# Side-chain substitutions in a minibinder for a DUF3263 protein

The target was a DUF3263 domain-containing protein from Mycobacteriaceae.

Target sequence: MLLQERETTMHLDWYDRGILTFVLGCATGAEPSNDASLAQFGITTPRVMRRFDAVLDAVRSHQFPLDDADLTLVHQAVDYRDHMPRTG

Starting minibinder: SKLADEVKKALKSGKGLDEKVDELFDKLFKRYRKEPENKELQKIVNRAYEGIKLVNNPKSSKEEKEKGKKAIEEAAIYIDEN

The two are predicted to dock like this:
């Protein structure tokens, strides 16, 4: 029954949590280094940041209830993105 | 298998690997989010995660790089077959 799928709280998988926490470990306005991103994920920083944005966009688009820990993490990630320098 | 062949070629040549790994991981985690209790998928995902770190680490031994490549290829096969 599809109704039981509606009941399920959306949980960030461990990869998405890893991406968010890794980026949030940087100082405000900073991004991780390529060396750090390769060490942690095997991908470059631009690709880490792309996934960071994709996670936030997916959470916003699906409007899922998250558990308290994931909701806090997402709020922190949104705040981080809002405080990024506006110049590219 | 289509994705597996593309990934294997990219791993051998080094050309276009980043794009194929992105495609693979997008598909892996999309399925993982739909099937969070699937133990086989959990193993496939974990091995691919560790695998790309081995492949892209310049300090990896030849044996470690091959282990990583095999894990990535197996994940692509899983996507093709499921």
């Amino acid at each position: 029954m599809l109704l039981q799928e509606r009941e399920t709280t959306m949980h960030l998988d461990w990869y998405d949590r890893g991406i968010l926490t890794f980026v949030l470990g940087c100082a405000t306005g900073a991004e991780p280094s390529n060396d750090a991103s390769l060490a942690q994920f095997g991908i470059t920083t631009p690709r880490v940041m792309r996934r960071f944005d994709a996670v936030l966009d997916a959470v916003r688009s699906h409007q899922f209830p998250l558990d308290d820990a994931d909701l806090t993490l997402v709020h922190q990630a949104v705040d981080y993105r809002d405080h990024m320098p506006r110049t590219g | 298998s289509k994705l597996a062949d593309e990934v294997k070629k990219a791993l051998k040549s080094g050309k276009g690997l980043d794009e194929k790994v992105d495609e693979l991981f997008d598909k892996l985690f999309k399925r993982y989010r739909k099937e969070p209790e699937n133990k086989e998928l959990q193993k496939i995902v974990n091995r691919a995660y560790e695998g790309i770190k081995l492949v892209n680490n310049p300090k990896s031994s030849k044996e470690e790089k091959e282990k990583g490549k095999k894990a990535i290829e197996e994940a692509a096969i899983y996507i093709d077959e499921n």

All structures, and all judgments of whether a change raised, lowered or preserved binding, were computed rather than measured.

Mutant 1. The Y32R/K53I mutant was predicted to bind far more avidly than the starting design. On binder helix 2, Tyr32 had rested against target Asp13 and Trp14, whereas Arg32 formed a salt bridge with Asp13. On helix 3, Lys53 had lain against target Gln40, Phe41 and Gly42; Ile53 kept the first two and exchanged Gly42 for Trp14. The binder also shifted: its Phe29 left target Asp13 and Trp14 for Arg51, Ala54 and Val55, and its Asp26 lost a salt bridge to target Arg51. Pairing opposite charges and setting a hydrocarbon among aromatic rings could both have helped, but their shares were not separable. This mutant became the incumbent, the best design so far and the basis for further substitutions.

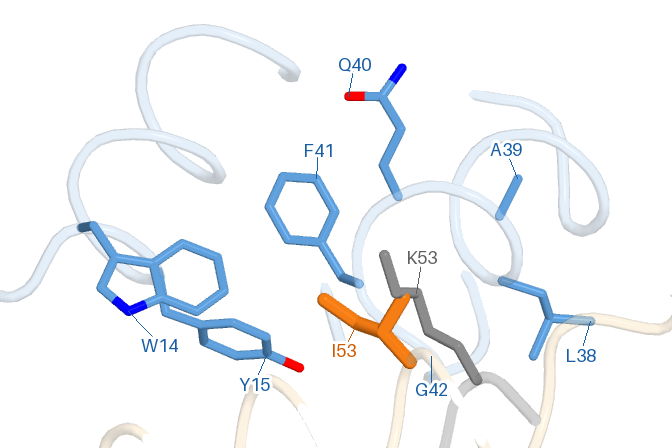
K53I beside target Trp14, Gln40 and Phe41, with the old side chain gray, the new one orange and target residues blue. Here and below, any dashes link polar atoms that lie close in one sampled model; the text goes by what most predictions agree on, which may be fewer bonds.

Mutant 2. The computed consequence of F29Y/R32L was greatly weakened binding. The binder's Phe29 had occupied a largely nonpolar patch formed by target Arg51, Ala54, Val55 and Ala58. Tyrosine may have brought an unsatisfied hydroxyl into it, while leucine could not replace the salt bridge from Arg32 to target Asp13. No reliable pose emerged, and the incumbent stood.

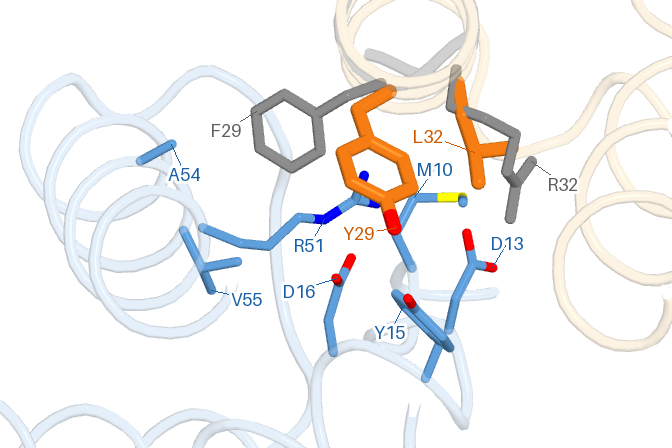
F29Y/R32L overlaid on the earlier pose, near target Asp13, Arg51, Ala54 and Val55.

Mutant 3. With R32M/N46D, affinity was expected to fall steeply. Methionine retained much of arginine's length but none of the charge that had attracted target Asp13. Asn46, on binder helix 3, had hydrogen-bonded to target Trp14, and aspartate there may have been repelled by neighboring Asp13. The mutant could not be placed with confidence and was dropped.

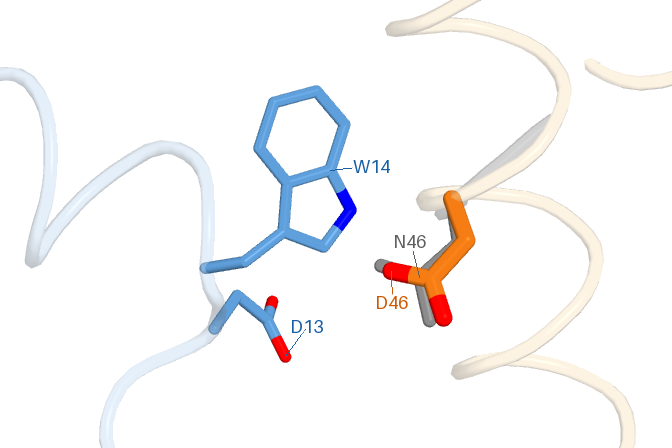
N46D on the earlier pose, beside target Asp13 and Trp14.

Mutant 4. Modelled binding strength for R32L/R33E was far below the incumbent's. Besides the salt bridge at position 32, the pair removed binder Arg33, which had lain against target Ala58, Gln63 and Phe64 and hydrogen-bonded to Gln63. The end of helix 2 thus lost two positive charges and gained a negative one, probably a poor match for target Asp13. The binding geometry was left uncertain.

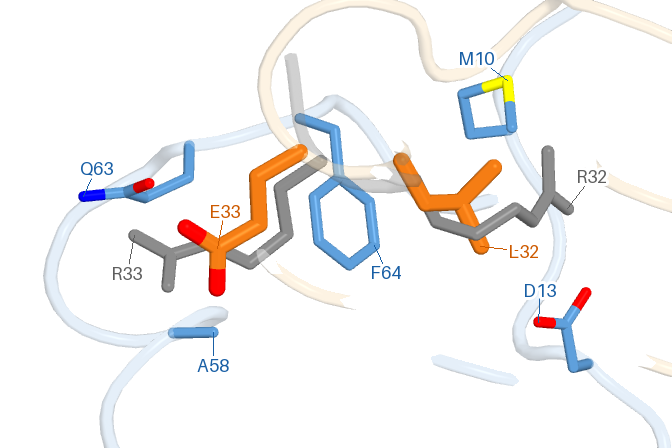
R32L/R33E on the earlier pose, with target Asp13, Ala58, Gln63 and Phe64.

Mutant 5. The N46T/I53K mutant was predicted to bind much less avidly than the incumbent. Threonine may have been too short to maintain the hydrogen bond from Asn46 to target Trp14, and lysine returned a charge to the site where Ile53 had met target Trp14, Gln40 and Phe41. Arg32 was still present but did not suffice for a dependable pose.

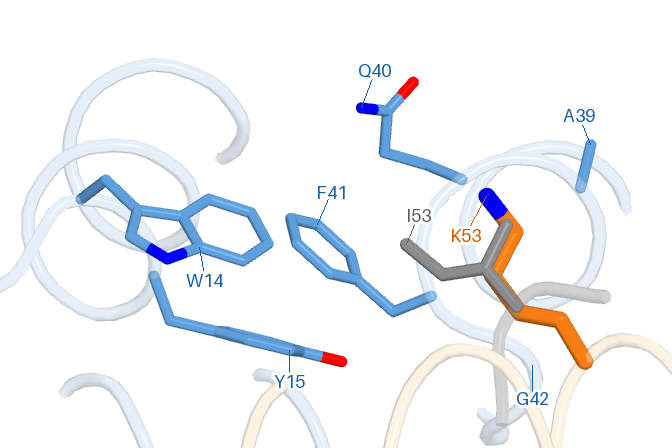
I53K next to target Trp14, Gln40 and Phe41.

Mutant 6. The predicted consequence of D22N/Y49R was a severe loss of binding. Asp22, on binder helix 2, had formed salt bridges with target Arg47 and Arg50, which neutral asparagine could not do. Tyr49, on helix 3, had nestled among target Asp13, Trp14, Tyr15 and Arg51, hydrogen-bonding to Asp13 and Arg51. Arginine presumably filled that space poorly and brought like charges together, although no trustworthy structure was available to show it.

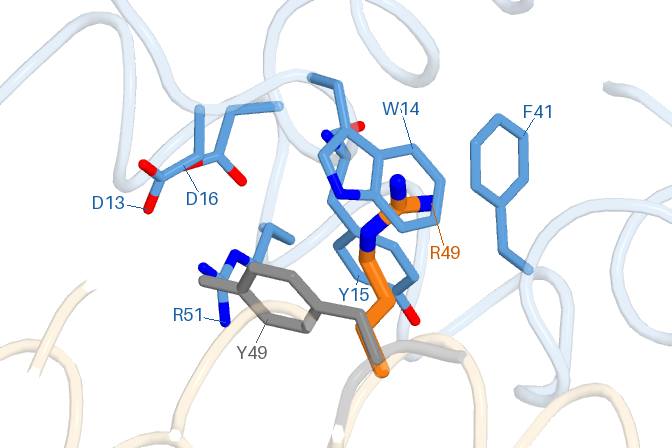
Y49R superposed on the earlier pose, among target Asp13, Trp14, Tyr15 and Arg51.

Mutant 7. On introduction of I52V/I53H, computed affinity dropped sharply. Binder Ile52 had touched target Gly42, and valine shortened its reach. Histidine replaced the aliphatic side chain at position 53 with a polar ring, perhaps less suited to target Trp14 and Phe41. Either substitution might have loosened helix 3; the placement of the mutant remained doubtful.

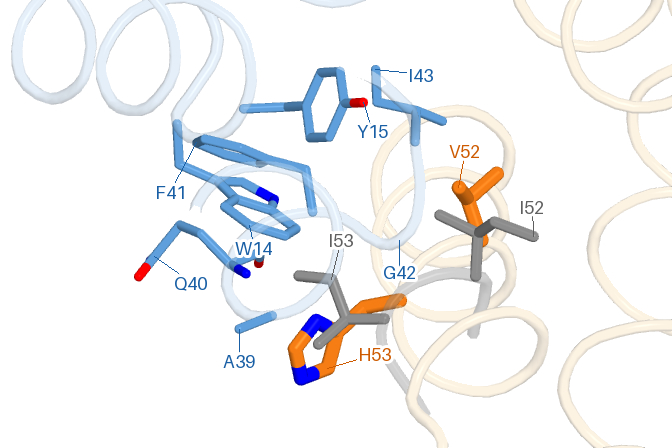
I52V/I53H near target Trp14, Gln40, Phe41 and Gly42.

Mutant 8. Binding of F25P/Y49I appeared much weaker than the incumbent's in the calculations, which gave no convincing pose. Both of the binder's original rings had contacted target Tyr15. Proline, lacking a backbone amide hydrogen, probably also disturbed helix 2, while isoleucine could supply neither of the hydrogen bonds made by Tyr49.

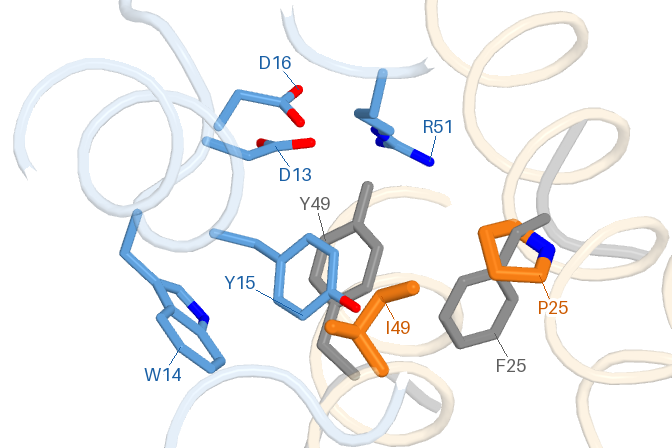
F25P/Y49I on the earlier pose, with target Asp13, Trp14, Tyr15 and Arg51.

Mutant 9. The E19L/Y49D mutant was expected to bind far less avidly than the incumbent. Binder Glu19, on helix 2, had only grazed target Arg47, and Leu19 made no lasting contact. Asp49 merely brushed target Tyr15, forfeiting the tyrosine's packing and hydrogen bonds. As the binder shifted, its Phe29 lost target Val55 and Ala58, and its Arg33 lost target Phe64. The larger loss of contacts lay at position 49, making it the likelier cause.

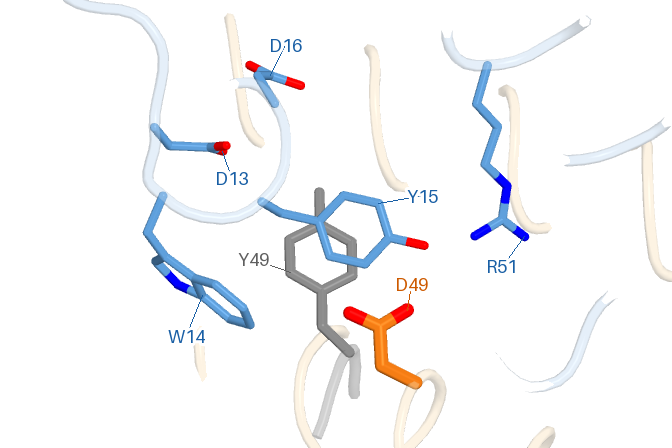
Y49D amid target Asp13, Trp14, Tyr15 and Arg51.

Mutant 10. The modelled consequence of I52E/N56D was much poorer binding. Both binder residues had rested on target Gly42, with Asn56 also hydrogen-bonding to its backbone. The substitutions put two carboxylates a helical turn apart, facing an uncharged stretch of the target. Mutual repulsion and the cost of shedding water might explain why no clear pose was found.

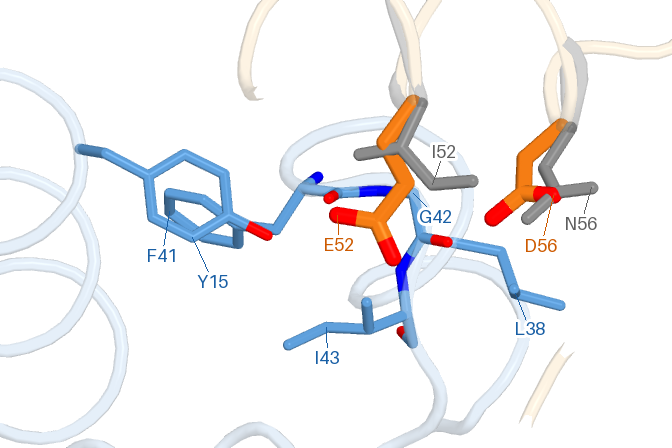
I52E/N56D laid over the earlier pose, beside target Phe41, Gly42 and Ile43.

Mutant 11. With F29Y/N46W, affinity was predicted to decrease greatly. Tyrosine again added a hydroxyl where binder Phe29 had met target Ala54 and Val55, and a bulky indole replaced the small amide that had bonded to target Trp14. Crowding was plausible at either site, but the binder's position was too uncertain to tell.

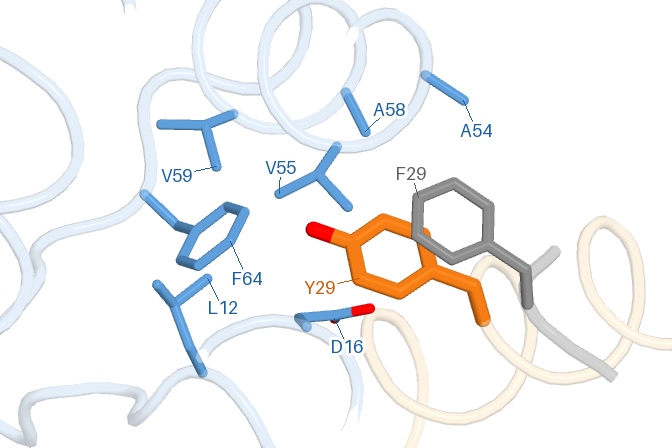
F29Y near target Ala54, Val55, Ala58 and Phe64.

Mutant 12. Computed binding strength for Y49E/N56L lay well below the incumbent's, with no settled pose. Glutamate removed the ring that had packed against target Trp14 and Tyr15, and any attraction to target Arg51 may have been offset by repulsion from Asp13. The leucine side chain could not reproduce the hydrogen bond from Asn56 to the backbone of target Gly42.

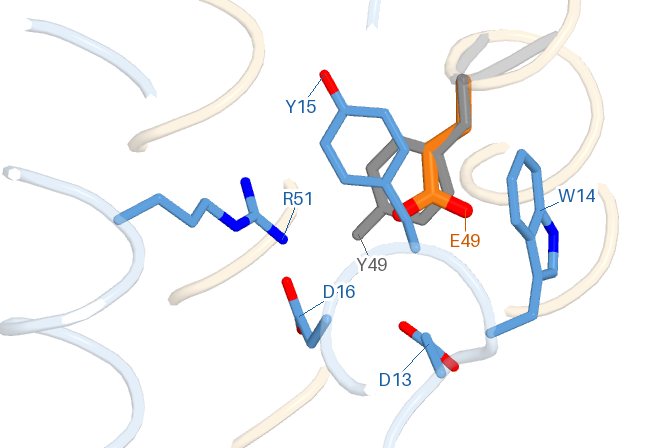
Y49E on the earlier pose, near target Asp13, Trp14, Tyr15 and Arg51.

Mutant 13. The P36H/I53T mutant was likely, by calculation, to bind much less avidly than the incumbent. Pro36, in the loop after binder helix 2, had leaned on target Met10, and histidine may have made that loop more flexible. Threonine kept isoleucine's branching but offered less nonpolar surface to target Trp14 and Phe41. The complex could not be modelled reliably.

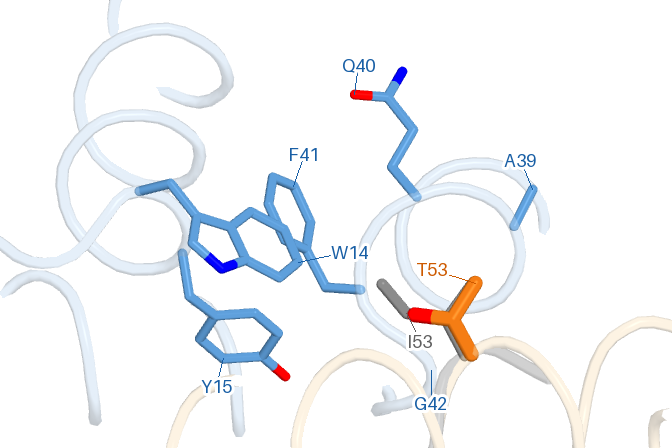
I53T overlaid on the earlier pose, beside target Trp14, Gln40 and Phe41.

Mutant 14. The expected consequence of D18M/N46D was a large decline in binding. Asp18, on binder helix 2, had made only a glancing contact with target Arg47, though methionine would have removed any longer-range attraction. Aspartate again replaced the hydrogen-bonding partner of target Trp14. These modest contacts did not fully explain the absence of a credible pose.

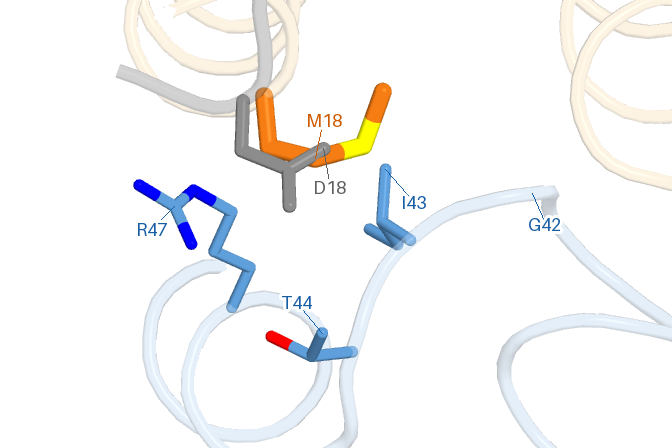
D18M close to target Ile43, Thr44 and Arg47.

Mutant 15. After I53K/P58K, predicted affinity fell substantially. Binder position 58, in a loop, had no persistent target contact as either residue. Lys53 touched only target Phe41, giving up Trp14 and Gln40. The binder moved, and its Phe29 left target Ala54, Val55 and Ala58 for Tyr15. New salt bridges, from binder Asp26 to target Arg50 and from binder Arg33 to target Asp16, did not compensate. This suggested that Ile53 helped maintain the incumbent's pose, although an indirect effect of P58K could not be excluded.

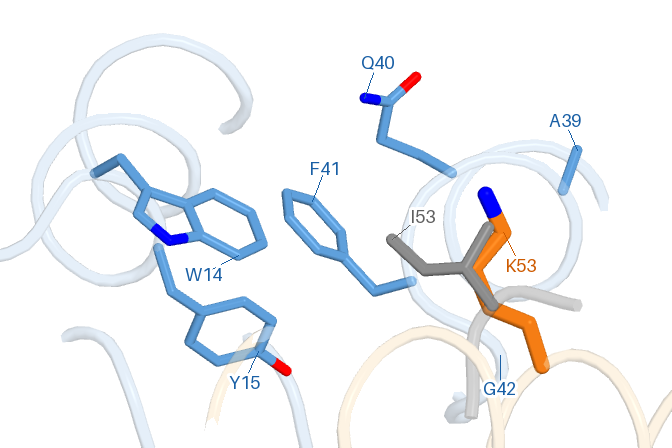
I53K with target Trp14, Tyr15, Gln40 and Phe41.

Mutant 16. Binding strength for D18P/R32L seemed far lower than the incumbent's in the model, and the docking arrangement was unresolved. Proline removed the acid near target Arg47 and may have strained binder helix 2. Leucine once more abolished the salt bridge to target Asp13. Every replacement of Arg32 so far had fared badly, but always alongside another substitution.

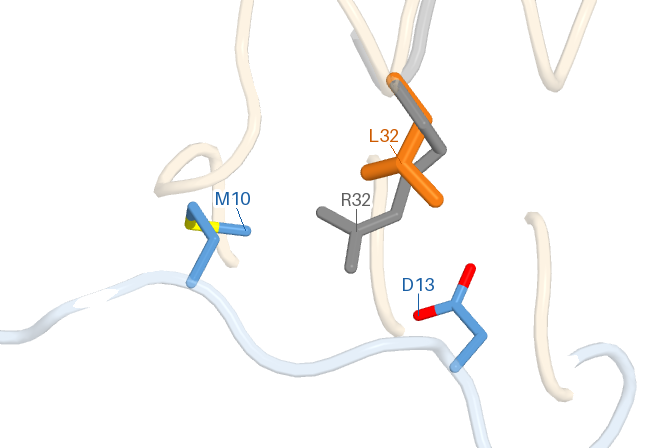
R32L on the earlier pose, next to target Met10 and Asp13.

Mutant 17. The R33E/E50L mutant was predicted to bind far more weakly than the incumbent. Binder Glu50, on helix 3, had lain against target Trp14, a contact that leucine might in principle have suited. Glutamate at position 33, however, was shorter than arginine and opposite in charge, and may have undone the contacts with target Gln63 and Phe64. Without a secure pose, the causes remained conjectural.

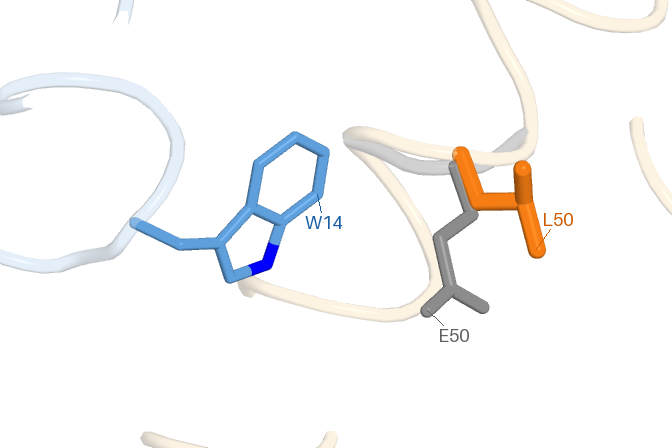
E50L superposed on the earlier pose, beside target Trp14.

Mutant 18. The computed consequence of F29L/K34S was strengthened binding. Leu29 retained phenylalanine's contacts with target Arg51, Ala54, Val55 and Ala58. At the end of binder helix 2, Lys34 had made no steady contact, whereas Ser34 lightly touched target Gln63 and Phe64. Earlier in that helix, Asp18 gained a backbone hydrogen bond with target Arg47, Asp22 packed against target Arg50, and Asp26 formed a salt bridge with the same arginine. Binder Glu50 lost its contact with target Trp14. The smaller side chains may have let helix 2 seat more closely, though neither could be credited alone. Both were carried forward in the new incumbent.

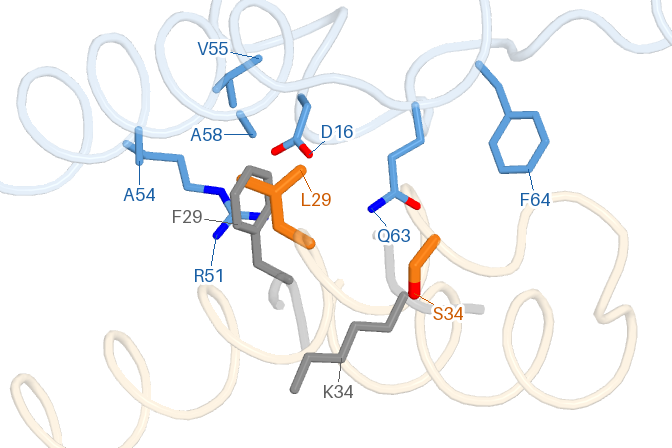
F29L/K34S with target Arg51, Ala54, Val55, Ala58, Gln63 and Phe64.

Mutant 19. With R33Y/V45I, affinity was expected to stay about level with the incumbent's. Binder Arg33 had by then rested on target Met10 and hydrogen-bonded to the backbone of Phe64. Tyr33 instead packed against target Leu12, Asp16, Ala58, Val59 and Phe64, hydrogen-bonding to Asp16 and the Asp13 backbone. On binder helix 3, Ile45 only skimmed target Asp13, as valine had. Binder Arg32 and Ser34 gained packing against target Asp13 and His62, respectively, but binder Asp26 lost its salt bridge to target Arg51, and Leu29 lost target Ala58. Gains and losses may have cancelled, and the incumbent was retained.

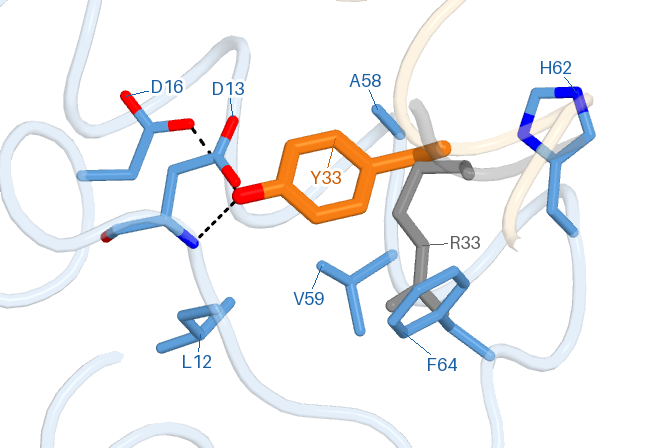
R33Y among target Leu12, Asp13, Asp16, Ala58, Val59 and Phe64.

The best design overall was mutant 18, which carried F29L/Y32R/K34S/K53I. It had a confidently modelled interface and was predicted to bind far better than the starting design.

Final minibinder: SKLADEVKKALKSGKGLDEKVDELFDKLLKRRRSEPENKELQKIVNRAYEGIILVNNPKSSKEEKEKGKKAIEEAAIYIDEN

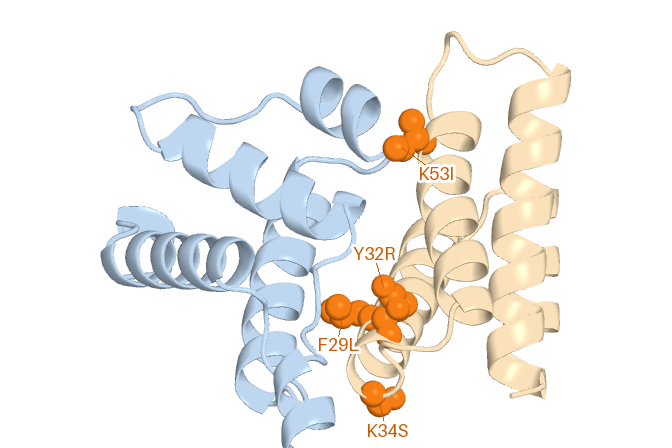
The final complex, with the target pale blue, the binder pale orange and side chains that differed from the start as orange spheres.

Because substitutions came in pairs, the preferences of individual positions remained inferences. Along binder helix 2, the predictions favored acids at 18, 22 and 26 facing target Arg47, Arg50 and Arg51, phenylalanine at 25 against target Tyr15, leucine at 29 on the patch around target Ala54 and Val55, and arginine at 32 opposite target Asp13. Position 33 accommodated arginine or tyrosine, serine at 34 accompanied the gain seen with Leu29, and Pro36 covered target Met10 and Phe64.

Along helix 3, they favored tyrosine at 49, combining aromatic packing on target Trp14 and Tyr15 with a hydrogen bond to Arg51, and nonpolar isoleucine at 53 against target Trp14 and Phe41. Asparagines at 46 and 56 supplied neutral hydrogen-bonding partners for target Trp14 and the Gly42 backbone.

The predictions disfavored mutants with proline in helix 2, tyrosine at 29, a nonpolar residue at 32, an acid at 33, 46, 52 or 56, a polar or charged residue at 53, or any tested replacement of Tyr49.